Target, an ASCH domain-containing protein from the Rhizobium/Agrobacterium group: MQNMIVADNHMASVENGTKTIAVRVGYCTVKPGPLEIRSASGCWPTTPVHVVSVQRKSISALSSDELSQSGFSNVNTLVKQLQPAHPCLSTDSDVTVINWKVAS

Starting minibinder: SLSDEEYYKLLQKEIKKYKKEVKKLKKQGLSDKEIANILIKKVRKNNPALMIALAVGAGFPDQVIEEMFVAIIKKLQ

Modelled complex:
């Protein structure tokens, strides 16, 4: 079964269903279907989810709902989290948007 | 390209090369996070291709990369 690693501080939101979107700068091998979300530290139980879509789009094209479901209040907060690893990142940059639903 | 788990295993293999230095730093009283920050700099210098693969290929944020280093360092031994 495929898996995806998220930051430890997002795992509570993944488990309770408020985070249903991940935004990745690079390409991701995640496909629609079953997915296990795991924490980077391994301190959290894995969370089974079902990926409903995987899309490439610009950061500027993210909706307010997509930002909220990824765990960010606005585009600037998202960019700030990603920028240390991606110093050339701008709102015109493309990202992979992985959208899932919690099993139930 | 590689899955997140495959990238994690590549990082485990790389950090294992520093096992003796990690043990030394632990004995000196450094925390796993302090050791992780030291090793991030060393791996970025000694294997820049791997660090680029994690950051750009997989697209991991810096926070996730640091957490993976910490987790691997904690379990070393």
């Amino acid at each position: 079964m495929q898996n995806m690693i998220v930051a430890d501080n997002h795992m509570a939101s993944v488990e309770n269903g408020t985070k249903t979107i991940a935004v990745r700068v690079g390409y991701c091998t995640v496909k629609p279907g079953p997915l296990e979300i795991r924490s980077a530290s391994g301190c959290w139980p894995t969370t089974p989810v079902h990926v409903v879509s995987v899309q490439r789009k610009s950061i500027s094209a993210l909706s307010s709902d997509e930002l909220s479901q990824s765990g960010f209040s606005n585009v600037n907060t998202l960019v700030k989290q990603l920028q240390p690893a991606h110093p050339c990142l701008s709102t015109d940059s493309d990202v992979t948007v992985i959208n899932w639903k919690v099993a139930s | 390209s590689l899955s997140d788990e495959e990238y994690y295993k590549l990082l485990q293999k790389e950090i294992k090369k520093y096992k003796k230095e990690v043990k030394k730093l632990k004995k000196q009283g450094l925390s796993d996070k302090e050791i992780a920050n030291i090793l991030i700099k060393k791996v970025r210098k000694n294997n820049p291709a791997l660090m680029i693969a994690l950051a750009v290929g997989a697209g991991f944020p810096d926070q996730v990369i640091e957490e993976m280093f910490v987790a691997i360092i904690k379990k070393l031994q």

All structures and binding effects described here are computed rather than measured, and should be read as predictions.

## Mutant 1

The D4E/A55K/G59Q mutant is predicted to bind the target less tightly than the starting design. Originally, binder Asp4 packs against target Met4 and Ile5, hydrogen-bonds to the Ile5 backbone and forms a salt bridge with Arg24. Binder Ala55 and Gly59 make backbone hydrogen bonds with target His86 and Arg24, respectively. Glutamate keeps the charge at position 4, but its extra methylene may misalign the carboxylate. The mutant has no reliable bound pose to confirm this, and the starting sequence remains the working design.

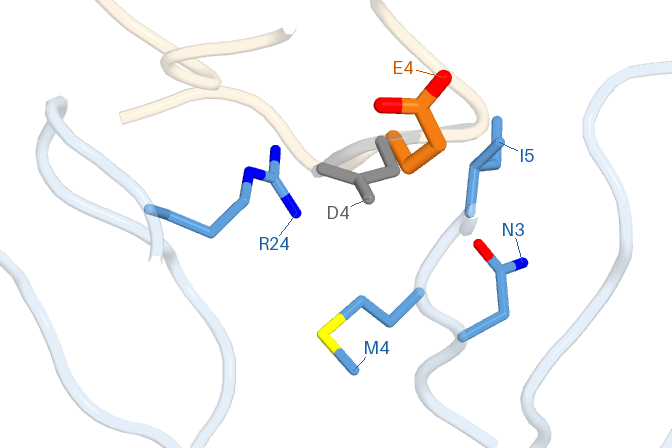
D4E laid onto the earlier pose near target Met4, Ile5 and Arg24, with the old side chain gray, the new one orange and target residues blue. Each close-up shows one of several predicted models, with close polar atoms joined by dashes; the text goes by what most predictions agree on, which may be fewer bonds.

## Mutant 2

Under D4T/Q63S, the interface is expected to become much weaker. Threonine cannot reproduce the salt bridge between binder Asp4 and target Arg24. Binder Gln63, in helix 4, rests on target Ala7 and hydrogen-bonds to Asn9, which serine may be too short to reach. Both explanations are inferences, since the mutant cannot be placed with confidence.

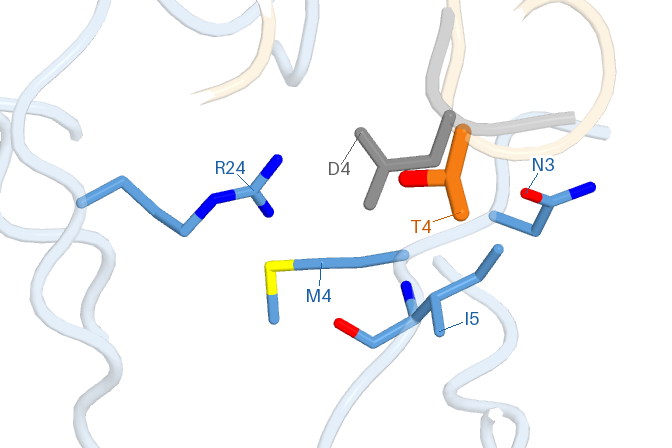
D4T superimposed on the earlier pose, beside target Met4, Ile5 and Arg24.

## Mutant 3

As modelled, D4E/A55K/F60Y/V64S in the binder greatly weakens binding, and no dependable complex emerges. Two replacements recur from mutant 1. The others add hydroxyls at binder Phe60, which lies against target Ile5 and Arg24, and binder Val64, which covers target Ala7. Polar groups may be costly to bury on this largely nonpolar surface, although their effects are not isolated.

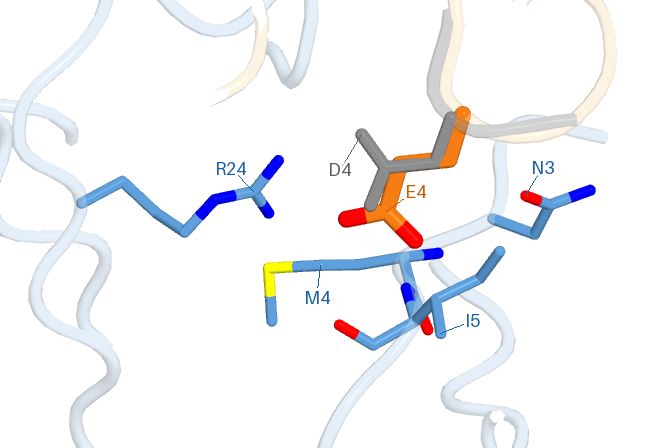
D4E overlaid on the earlier pose, with target Asn3, Met4, Ile5 and Arg24.

## Mutant 4

Following G59N/D62P/E67Q, the binder is predicted to bind more strongly. Where binder Gly59 offered only a backbone hydrogen bond from its loop, Asn59 packs against target Arg24 and Val25 and hydrogen-bonds to the Val25 backbone. Binder Pro62 gives up the contact that aspartate made with target Pro84. Binder Gln67 keeps glutamate's contacts with target Asp8 and Ala40, including the bond to the Asp8 backbone, without placing a negative charge beside that acid.

Elsewhere, binder Glu5 gains a hydrogen bond to target Asn3, and binder Val64 and Met68 reach target Ala40. Binder Phe60 loses its contact with target Arg24, and binder Gln63 its bond to target Asn9. The added packing plausibly outweighs these losses, but no single replacement can be credited. All three enter the working design.

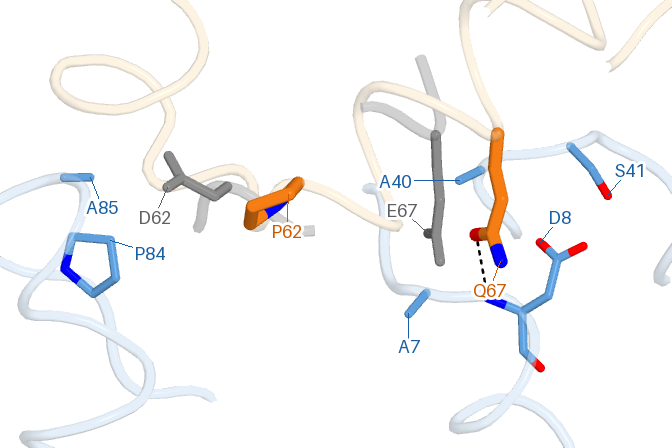
E67Q and D62P with target Asp8, Ala40 and Pro84.

## Mutant 5

The S3H/V56Y mutant is expected to bind far less tightly than the working design. Binder Ser3 only grazes target Thr29, whereas binder Val56, in helix 3, sits against target Ala85 and His86. A tyrosine ring may not fit the space that valine occupies, though the mutant's position is too uncertain to establish a clash.

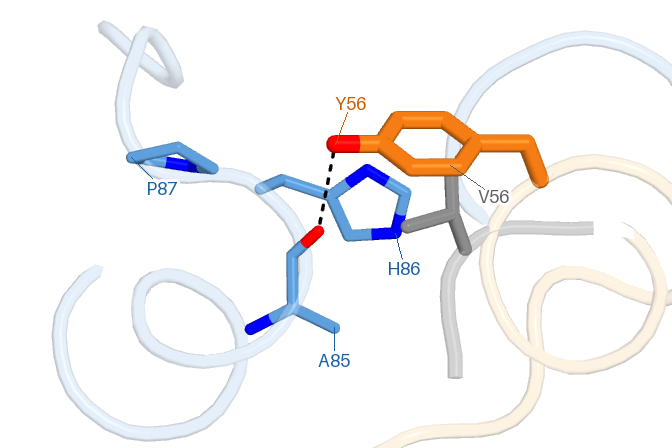
V56Y beside target Ala85, His86 and Pro87.

## Mutant 6

Under S1W/V64I/Q67W, the computed interface becomes much weaker and has no well-defined geometry. Binder Ser1 is peripheral, brushing target Tyr27 and Thr29. Binder Val64 lies on target Ala7 and Ala40, and binder Gln67 bonds to the backbone of target Asp8. Larger side chains could push helix 4 away from these residues, and tryptophan probably forfeits the hydrogen bond.

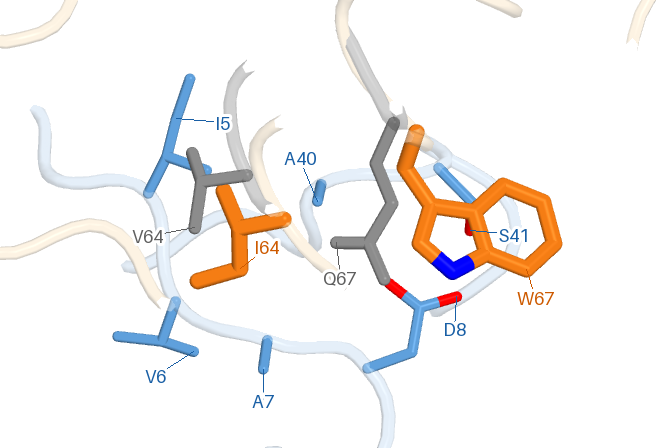
Q67W and V64I with target Ala7, Asp8, Ala40 and Ser41.

## Mutant 7

By prediction, D4F/E5D in the binder sharply weakens binding. Phenylalanine can supply neither the salt bridge to target Arg24 nor a side-chain hydrogen bond to the target Ile5 backbone. Shortening binder Glu5 may also break its bond to target Asn3. No trustworthy pose is obtained, so these losses are inferred from chemistry.

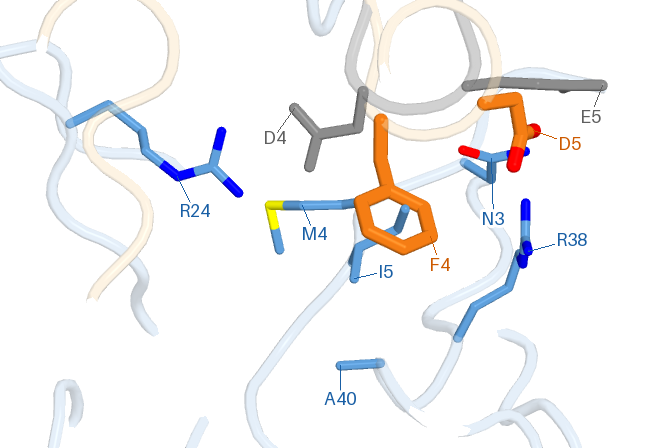
D4F and E5D laid onto the earlier pose, near target Asn3, Ile5, Arg24 and Arg38.

## Mutant 8

Following N59D/Q67R/A71Q, the binder is expected to bind much more weakly, with no clear binding mode. Aspartate lacks the amide donor that binder Asn59 may use at the backbone of target Val25. In helix 4, arginine could in principle pair with target Asp8, but that opportunity does not rescue this combination. Glutamine may also crowd target Ser41, against which the small binder Ala71 rests.

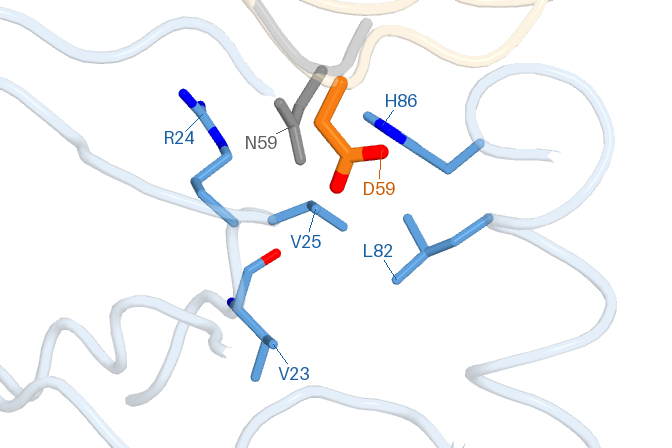
N59D superimposed on the earlier pose, with target Arg24, Val25 and His86.

## Mutant 9

The Y8F/A71G mutant is predicted to bind far more tightly than the working design. In helix 1, binder Phe8 retains tyrosine's packing against target Ile5 and adds contact with Arg38. Binder Gly71 only skims target Ser41, where alanine made firmer contact. Meanwhile, binder Asn59 shifts its packing from target Arg24 to His86, binder Gln63 recovers its hydrogen bond to target Asn9, and binder Val64 leaves target Ala40.

Removing a hydroxyl and a methyl group may let the two helices settle better onto the target, although the contributions cannot be separated. Both replacements are carried forward.

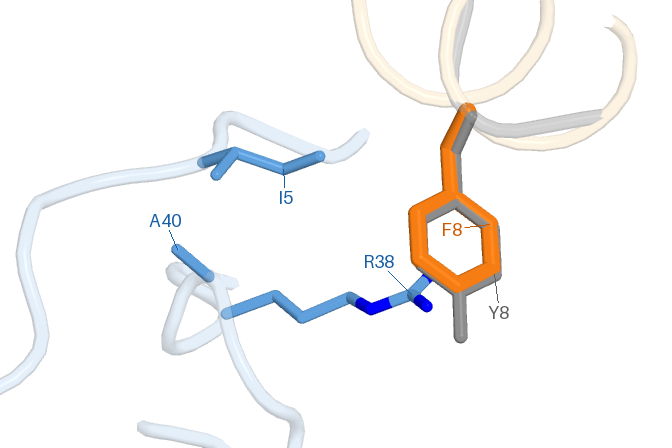
Y8F beside target Ile5, Arg38 and Ala40.

## Mutant 10

Under D4M/E5Q/N59Y, the interface is predicted to become far weaker. The first two replacements remove negative charges near the target's strands, including the partner of target Arg24. Binder Asn59 hydrogen-bonds to both the Val25 backbone and His86 of the target, an arrangement that tyrosine is unlikely to match. The new contacts cannot be assigned reliably.

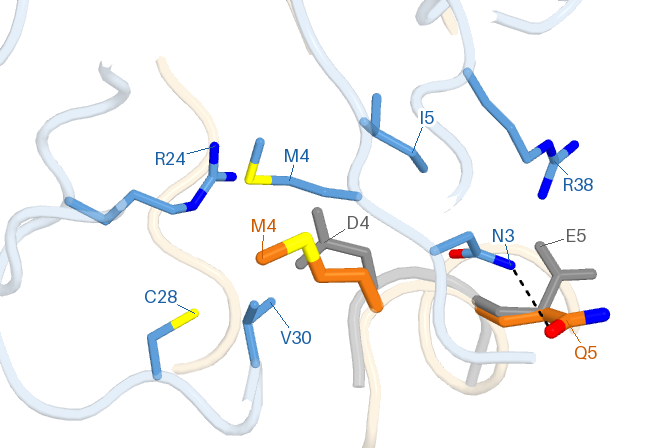
D4M and E5Q with target Asn3, Ile5, Arg24 and Arg38.

## Mutant 11

As computed, S1M/D4Y/V56L/F60E in the binder greatly weakens binding and leaves its placement uncertain. Binder Ser1 and Val56 touch the target only lightly in the working design. The likelier causes are loss of the binder Asp4 salt bridge and the introduction of a charge where binder Phe60 covers the hydrophobic target Ile5.

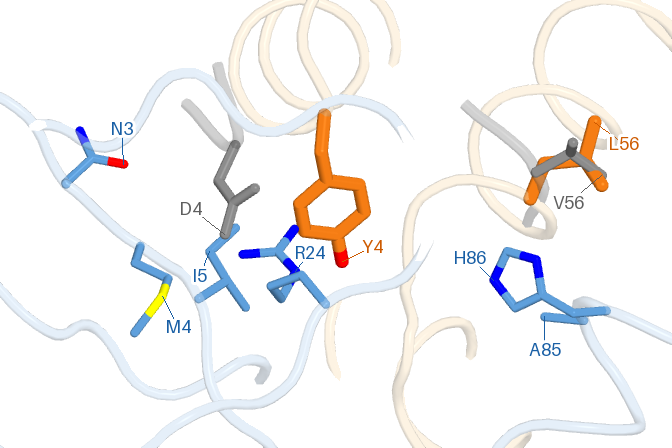
D4Y and V56L with target Ile5, Arg24, Ala85 and His86.

## Mutant 12

Following S1G/L50I/Q67E, the binder is expected to bind about as strongly as before. Binder Gly1 stays at the margin, near target Thr29, and binder position 50 makes no persistent target contact with either side chain. Binder Glu67 keeps glutamine's packing and its bond to the backbone of target Asp8, suggesting that these matter more than the restored like-charge pairing. The working design is unchanged.

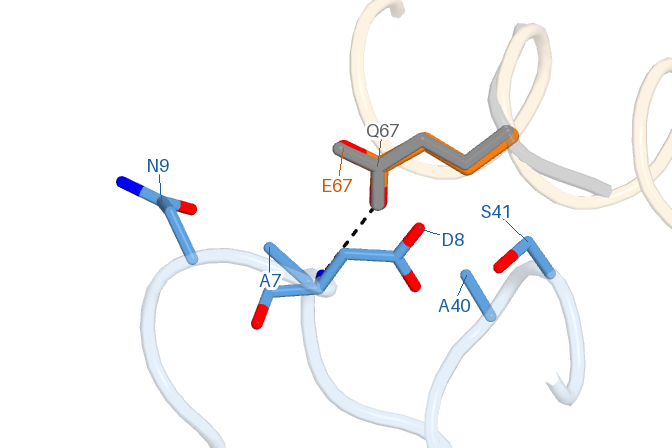
Q67E beside target Asp8, Ala40 and Ser41.

## Mutant 13

The S3V/D4W/E5Y/V56S mutant is predicted to bind much less tightly than the working design, and it yields no credible pose. Large aromatic rings replace binder Asp4 and Glu5, probably disrupting their polar contacts with target Asn3, Ile5 and Arg24. Binder Ser3 and Val56 have only glancing contacts to lose, but their replacement may contribute.

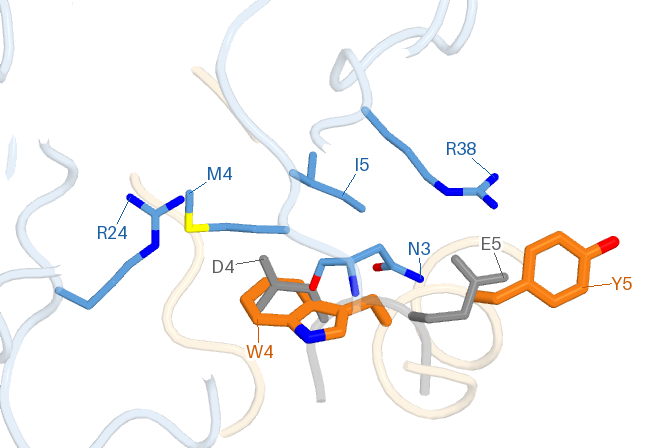
D4W and E5Y with target Asn3, Met4, Ile5 and Arg24.

## Mutant 14

Under F8W/N59W/Q67T/G71T, the modelled interface becomes much weaker. Bulk increases at binder position 8, facing target Ile5 and Arg38, at 59, facing target Val25 and His86, and at 71, facing target Ser41. Binder Thr67 may also fall short of the target Asp8 backbone. Crowding and lost hydrogen bonds are both plausible, but the complex is too poorly defined to distinguish them.

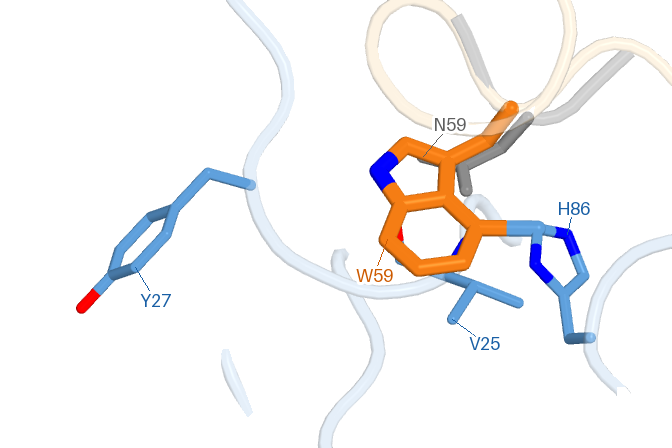
N59W near target Val25, Tyr27 and His86.

## Mutant 15

By prediction, S1N/F8M/N59E/Q63R in the binder leaves binding about as it is. Binder Glu59 keeps asparagine's packing, adds contact with target Arg24 and hydrogen-bonds to the backbones of target Val25 and Gly26, though no longer to His86. Binder Met8 retains target Ile5 but loses Arg38, binder Arg63 merely brushes target Asn9 instead of bonding to it, and binder Asn1 remains peripheral. Gains and losses may cancel, and none of the replacements is kept.

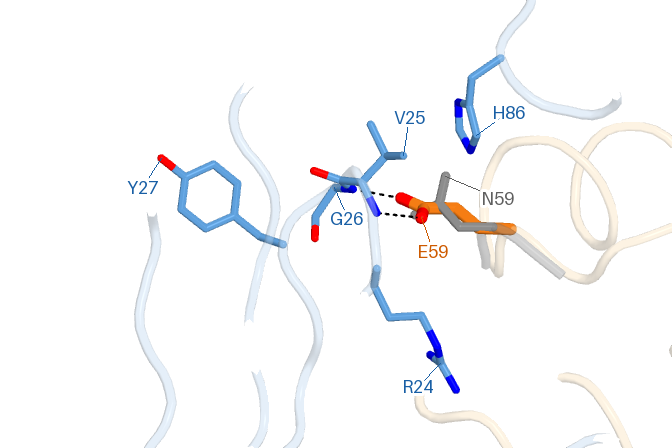
N59E with target Arg24, Val25, Gly26 and His86.

## Mutant 16

Following V22I/I52T/A55K/Q67E, the binder is predicted to bind more strongly. Binder positions 22 and 52 have no lasting target contact before or after, and binder Lys55, like alanine, only grazes target Ala85 and His86. Binder Glu67 keeps the bond to the target Asp8 backbone despite the like charges and extends its packing to target Ser41, while binder Val64 regains target Ala40. These small changes do not clearly explain the improvement, particularly as Q67E also occurs in the neutral mutant 12. All four replacements are retained.

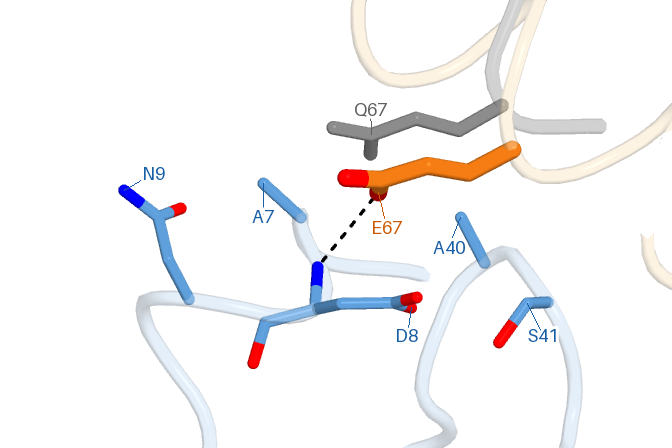
Q67E with target Ala7, Asp8, Ala40 and Ser41.

## Final design and interface preferences

Mutant 16 is the best design overall and is predicted to bind far more strongly than the start. With position 67 back to glutamate, its net changes are Y8F/V22I/I52T/A55K/G59N/D62P/A71G.

Final sequence: SLSDEEYFKLLQKEIKKYKKEIKKLKKQGLSDKEIANILIKKVRKNNPALMTALKVGANFPPQVIEEMFVGIIKKLQ

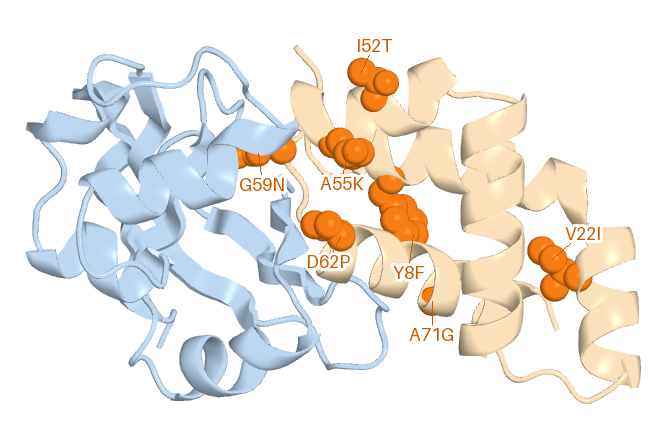
The final complex, with the target pale blue, the binder pale orange and side chains that differ from the start as orange spheres.

Because every mutant combines replacements, preferences at individual positions are inferred. The predictions favor aspartate at binder position 4, bridging the Ile5 backbone and Arg24 of the target, alongside binder Glu5 bonded to target Asn3. Every mutant that replaces binder Asp4 fares worse, even with glutamate. They also favor hydrophobic cover for target Ile5, supplied by phenylalanines at binder positions 8 and 60, and a polar residue at binder position 59 against target Val25 and His86. Asparagine serves there, and glutamate is tolerated in one combination.

Along binder helix 4, the favored set is Gln63 for target Asn9, Val64 for target Ala7 and Ala40, Met68 for target Ala40, glutamate or glutamine at 67 for the target Asp8 backbone, and a very small residue at 71. The predictions disfavor combinations that put large aromatics at binder positions 4, 56, 59 or 67, polar groups at 60 or 64, or anything larger than alanine at 71.